# Designing a nanobody against the CheW-like domain of CheAY

The target is the CheW-like domain of the sensor histidine kinase CheAY from Helicobacter pylori.

Target sequence: IIQALLVGVQEEYYAIPLSSVLETVRISQDEIYTVDGKSVLRLRDEVLSLVRLSDIFKVDAILESNSDVYVVIIGLADQKIGVIVDYLIGQEEVVIKSLGYYLKNTRGIAGATVRGDGKITLIVDVGAMMDMAKS

Starting nanobody, numbered sequentially along the chain: QVQLQESGGGLVQPGGSLRLSCAASGFNVSRYQVSWVRQAPGEGREWVSSILGRVGLDWYADSVKGRFTIARDNVKNTLYLLMDSLKSDDTAVYYCAKEKASKSRDAEYYWGQGTQVTVSS

The predicted pose of the binder on its target:
Amino acid sequence: IIQALLVGVQEEYYAIPLSSVLETVRISQDEIYTVDGKSVLRLRDEVLSLVRLSDIFKVDAILESNSDVYVVIIGLADQKIGVIVDYLIGQEEVVIKSLGYYLKNTRGIAGATVRGDGKITLIVDVGAMMDMAKS
Amino acid sequence: QVQLQESGGGLVQPGGSLRLSCAASGFNVSRYQVSWVRQAPGEGREWVSSILGRVGLDWYADSVKGRFTIARDNVKNTLYLLMDSLKSDDTAVYYCAKEKASKSRDAEYYWGQGTQVTVSS
Repeated sequence: IIQALLVGVQEEYYAIPLSSVLETVRISQDEIYTVDGKSVLRLRDEVLSLVRLSDIFKVDAILESNSDVYVVIIGLADQKIGVIVDYLIGQEEVVIKSLGYYLKNTRGIAGATVRGDGKITLIVDVGAMMDMAKS
Repeated sequence: QVQLQESGGGLVQPGGSLRLSCAASGFNVSRYQVSWVRQAPGEGREWVSSILGRVGLDWYADSVKGRFTIARDNVKNTLYLLMDSLKSDDTAVYYCAKEKASKSRDAEYYWGQGTQVTVSS
């Protein structure tokens, strides 16, 4: 059982371990800058790299985007990154249920929680996800 | 427009095998979660298996784990359910399902018309 921030990315649900979440912010599209083809956010006296979780996990963009942008700021060791999601659901306890050795081959996913109706929430492996975002 | 059409049901003896098919149109089965759900007479719907090919995951209800295999053919845009070691408890109408776009945690689905599987000696 871990504490996690549940987020929506298109039709999918992801859980980000709360221990890795530094803060969440809501910004306007105008606050996102492009440097050398990459999105960044100036937050206080820092410049944060921004990536979309939908880009990291290659989720099709079938829902229209809002003018507001939701960013989950994630830290691991000395690294920080802003992760854009479609919406914030809330903080919940999640029970990690291993799907066996097949999850070891799914880069960026540490596990899943599955409802009795088969609905899945994918638990993010933050270290792997941050490495995938560096591409 | 999302459309789903199941086929391949029939009458089999206990211990037998069957392969169900679900021809899909209006979406790419390799990109979205697609599922098999069954309903026995007089009962509610019971989720059986799902696949999300984009992230390389498939998963099963405990009642069918080890006996059923979910698969897909991306060229034909078709979902399969390979059923082995069938039991009388597996008798049901089997539906394939695709989740509708929704921000709600209460999933809504597109359904096919279903295909009857009857396991009887």

All structures and binding effects described here are computed predictions, not measurements.

## Round 1

The binder receives V55→L and D58→P in CDR2 and K103→R in CDR3. It is a far poorer predicted binder, so the starting design remains the parent.

P58 gains contact with target L103, and R103 adds a hydrogen bond to target N66. However, the pose shifts, and CDR1 loses hydrogen bonds to target K58 and D60. These losses may outweigh the local gains.

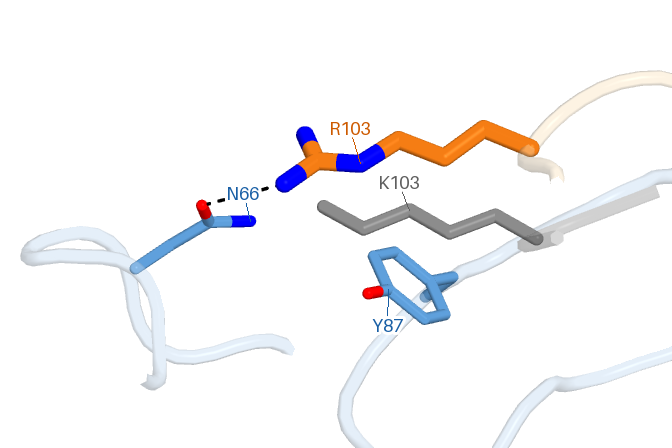
K103→R near target N66 and Y87, with the old binder laid onto the new pose (old side chain gray, new orange, target blue). The close-ups each come from a single predicted structure, whose polar contacts are dashed; some don't hold up in repeat predictions, and the text doesn't count them.

## Round 2

S50→H and W59→I in CDR2, with K103→F, leave predicted binding about the same, and the parent stays.

H50 and I59 both meet the hydrophobic target residues V114 and I120, while F103 spreads across target L63, E64, D86 and Y87. Removing the tryptophan costs a hydrogen bond to the target G118 backbone, which may help cancel the added packing.

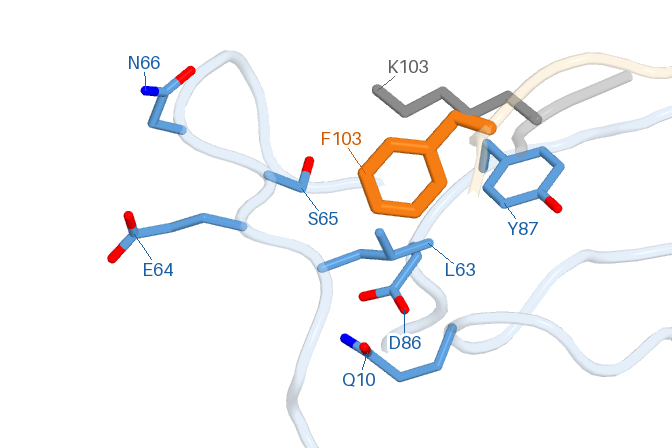
K103→F among target L63, E64, D86 and Y87.

## Round 3

CDR3 takes A101→S, K103→G and R105→Y. The result is a comparable predicted binder and is not kept.

Y105 trades a salt bridge with target E92 for broader packing and a hydrogen bond to target T121, and removes a positive charge beside target R115. Glycine at 103 gives up most contact with target Y87, possibly offsetting this.

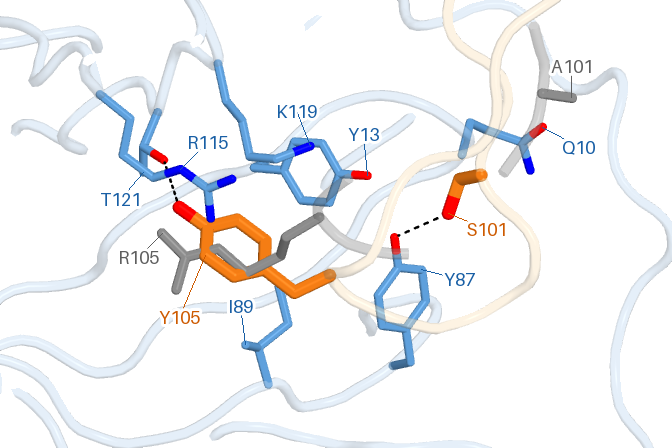
R105→Y and A101→S with target Y13, Y87, R115 and T121.

## Round 4

Y32→R in CDR1 joins V55→L and K103→R. This better predicted binder becomes the parent.

R32 exchanges a hydrogen bond to target D60 for a salt bridge with target E11, still resting against target I62. The longer L55 reaches target T106, and R103 stays against target Y87. Charge pairing at 32 is a plausible explanation, although no variant isolates it.

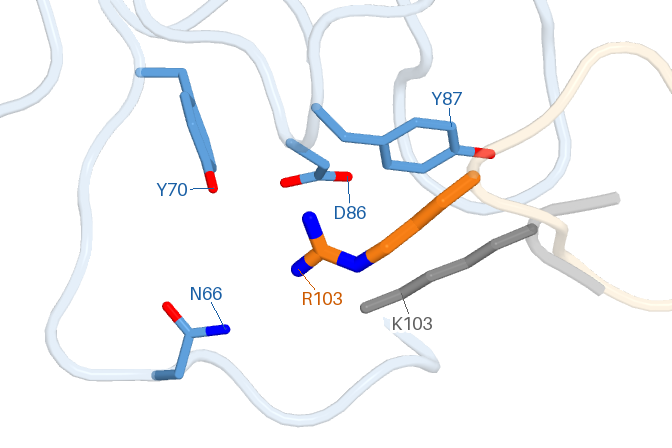
K103→R beside target N66, D86 and Y87.

## Round 5

With E99→T, R103→M and R105→Y in CDR3, the design is a poorer predicted binder and is set aside.

M103 lies against target L63, D86 and Y87, and Y105 sits much as in round 3. But the short, neutral T99 cannot keep the salt bridge to target K119. Losing it along with the bridge from R105 to target E92 may cost more than the packing returns.

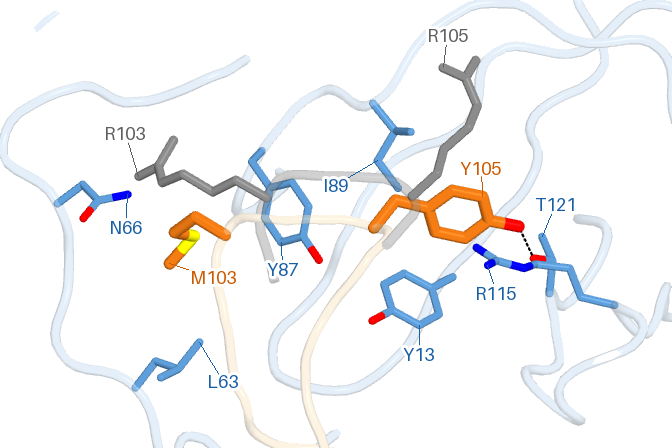
R105→Y and R103→M with target Y13, L63, Y87 and T121.

## Round 6

A101→S, S102→G and R105→Y, all in CDR3, give a poorer predicted binder. The parent is unchanged.

A101 rests against target E11 and L63, which the more polar serine only grazes. Position 102 switches its backbone hydrogen bond from target Y87 to Q10, and binder R103 also leaves Y87. The loop seems to lose its hold on that ring.

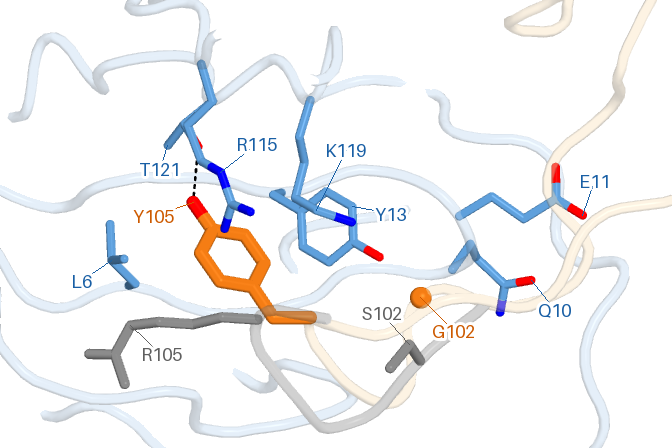
R105→Y and S102→G with target Q10, E11, Y13 and K119.

## Round 7

The reversion L55→V comes with R103→G and R105→Y. A slightly poorer predicted binder results, and the parent stands.

Both shortened side chains lose packing, 55 against target T106 and 103 against target Y87. Y105 again hydrogen-bonds to target K119 and T121, apparently without fully compensating.

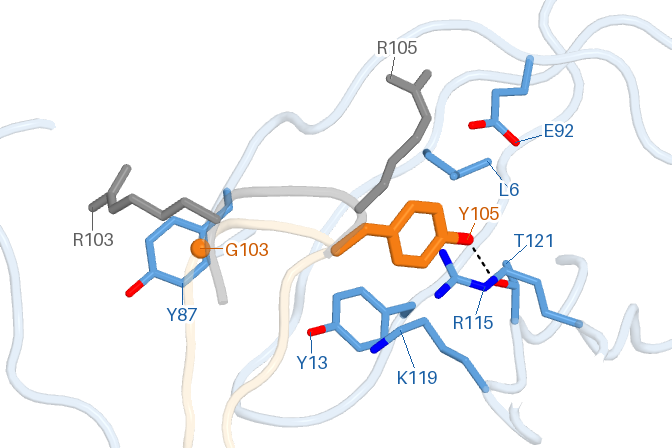
R105→Y and R103→G with target Y13, Y87, K119 and T121.

## Round 8

D58→P in CDR2 accompanies S104→G, R105→Y and D106→N in CDR3. The design is a better predicted binder, and all four replacements carry forward.

P58 settles against target Y102. Where serine made only glancing contact, G104 forms backbone hydrogen bonds to target Y13 and Y87. Y105 nestles among target L6, Y13, I89 and K119, while position 106 still has no lasting partner. Glycine's backbone freedom may let the loop seat the tyrosine while holding target Y87, but the credit belongs to the combination.

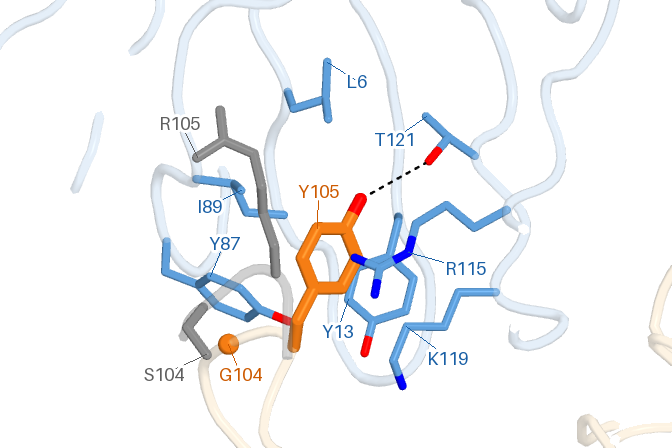
R105→Y and S104→G with target L6, Y13, Y87, I89 and K119.

## Round 9

Each CDR gets one replacement: R32→N, G56→M and S102→Y. The variant is a poorer predicted binder and is dropped.

N32 reduces the salt bridge with target E11 to a neutral hydrogen bond and loses target I62. M56 adds little, and neighbouring binder L57 loses its packing against target L99 and Y102. The new tyrosine's contacts with target E11, E12 and Y13 seem insufficient to compensate.

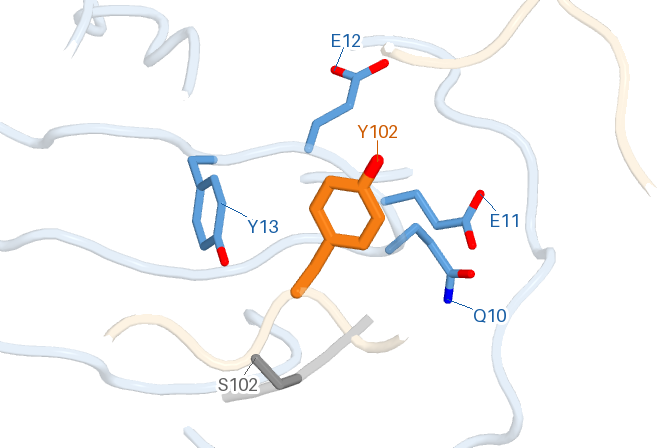
S102→Y near target E11, E12 and Y13, with the old binder laid onto the new pose.

## Round 10

CDR2 takes L52→H and G56→Y, and CDR3 takes E99→I and G104→M. This is a far poorer predicted binder, so the parent stays.

I99 touches target Y13 but can reproduce neither glutamate's hydrogen bond to it nor the salt bridge with target K119. M104 loses the backbone hydrogen bonds to target Y13 and Y87. These polar losses probably outweigh the new contacts of H52 with target I120 and Y56 with target Y102.

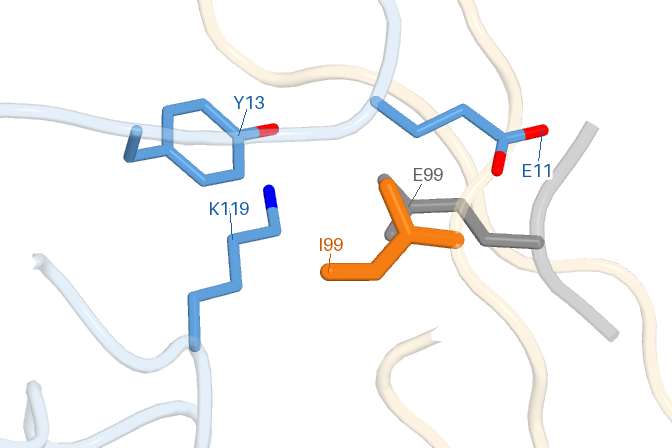
E99→I among target E11, Y13 and K119.

## Round 11

A101→S, S102→G and A107→P in CDR3 make little difference to predicted binding and are not adopted.

S101 hydrogen-bonds to target E11 where alanine simply leaned on it. Positions 102 and 107 only skim the target before and after, which fits the even outcome.

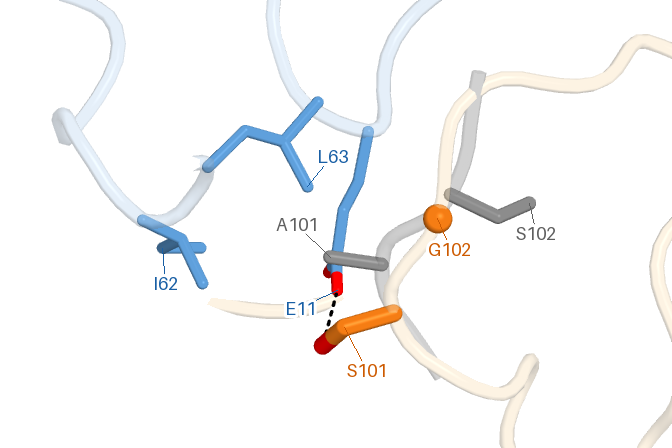
A101→S and S102→G near target E11, I62 and L63.

## Round 12

A101→S and S102→G return, now with G56→D in CDR2. The design is a poorer predicted binder than the parent, which is retained.

S101 again bonds to target E11. D56 engages target Y102, but binder P58 loses that ring, and binder W47 and W59 lose contact with target D117 and I120 respectively. Looser packing on this side may explain the decline.

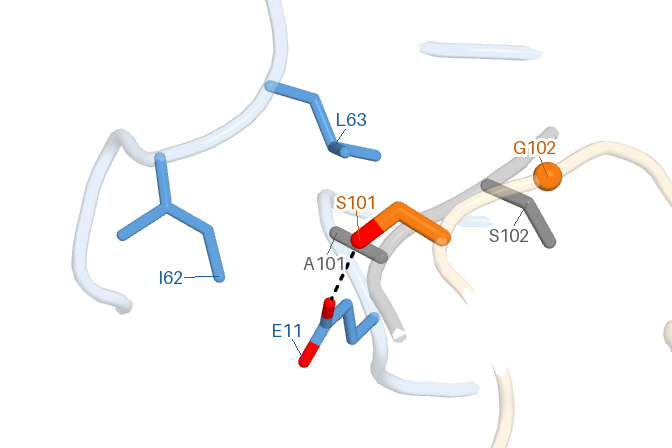
A101→S and S102→G beside target E11, I62 and L63.

## Round 13

N28→L in CDR1 is combined with G56→D and A107→P. The result is a slightly better predicted binder and becomes the parent.

Position 28 has no stable target contact in either form, and 56 and 107 remain marginal. Binder Y105 even loses its hydrogen bond to target T121. The contacts do not explain this small gain.

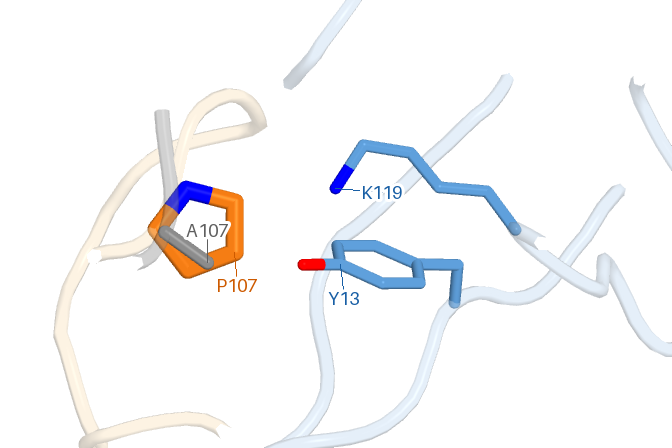
A107→P near target Y13 and K119.

## Round 14

R103→G, G104→S and N106→D in CDR3 yield a poorer predicted binder, and none is kept.

The parent's R103 stretches along target L63, N66 and Y87 and hydrogen-bonds to the target E64 backbone. Glycine loses nearly all of this. Since S104 keeps the backbone bond to target Y87 and 106 remains unengaged, the missing arginine is the likeliest cause.

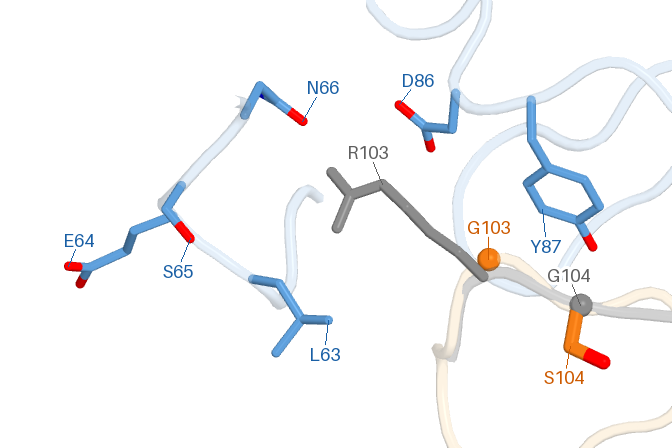
R103→G and G104→S with target L63, E64, N66 and Y87.

## Round 15

S50→T and L52→R in CDR2 come with R103→D and G104→M. The variant is a far poorer predicted binder and is discarded.

It cannot be placed reliably on the target, so its contacts are unknown. In the parent, L52 lies against target E12, while R103 and G104 hold target Y87. Aspartate might be repelled by target E64 and D86, and methionine might restrict the loop, but both ideas are conjecture.

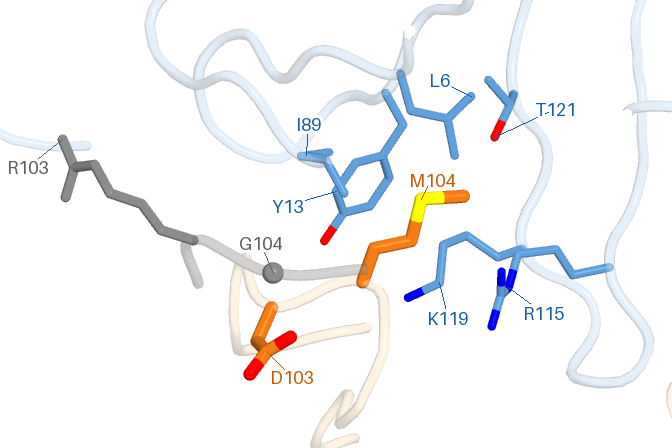
G104→M and R103→D with target Y13, I89, R115 and K119, with the old binder laid onto the new pose.

## The resulting design

The best design comes from round 13 and is a far better predicted binder than the start, with a confidently modelled interface. It carries N28→L, Y32→R, V55→L, G56→D, D58→P, K103→R, S104→G, R105→Y, D106→N and A107→P.

Final sequence: QVQLQESGGGLVQPGGSLRLSCAASGFLVSRRQVSWVRQAPGEGREWVSSILGRLDLPWYADSVKGRFTIARDNVKNTLYLLMDSLKSDDTAVYYCAKEKASRGYNPEYYWGQGTQVTVSS

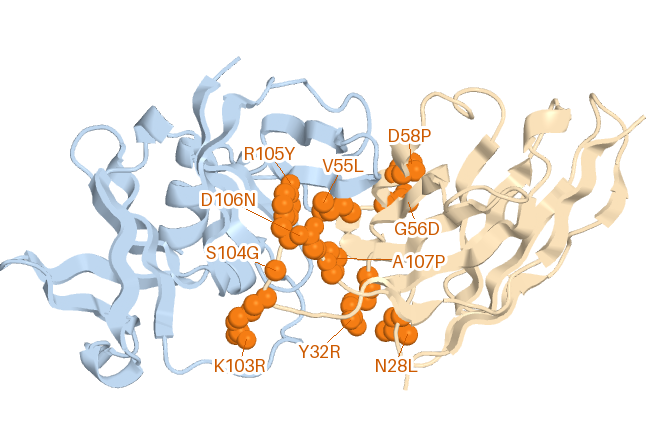
The final complex, with the target pale blue, the binder pale orange and side chains that differ from the start as orange spheres.

## What this target wants

The predictions favor positive side chains facing the target's acidic residues: binder R31 at D60, R32 and K98 at E11, and R54 at E12. They also favor hydrophobic cover, with binder W47, L57 and W59 spanning target Y102, V114, G118 and I120.

In CDR3, they favor glutamate at 99 to hydrogen-bond with target Y13, and a long side chain such as arginine at 103 against target L63 and Y87. Tyrosine at 105 fits among target Y13, I89 and K119, but appears in improved designs only alongside glycine at 104, P58 and N106.

Replacements to avoid, each judged only in combination, are threonine or isoleucine at 99, methionine at 104, asparagine at 32, and shortening a well-engaged R103. Extra packing seldom improves predicted binding when established salt bridges and backbone hydrogen bonds are lost with it.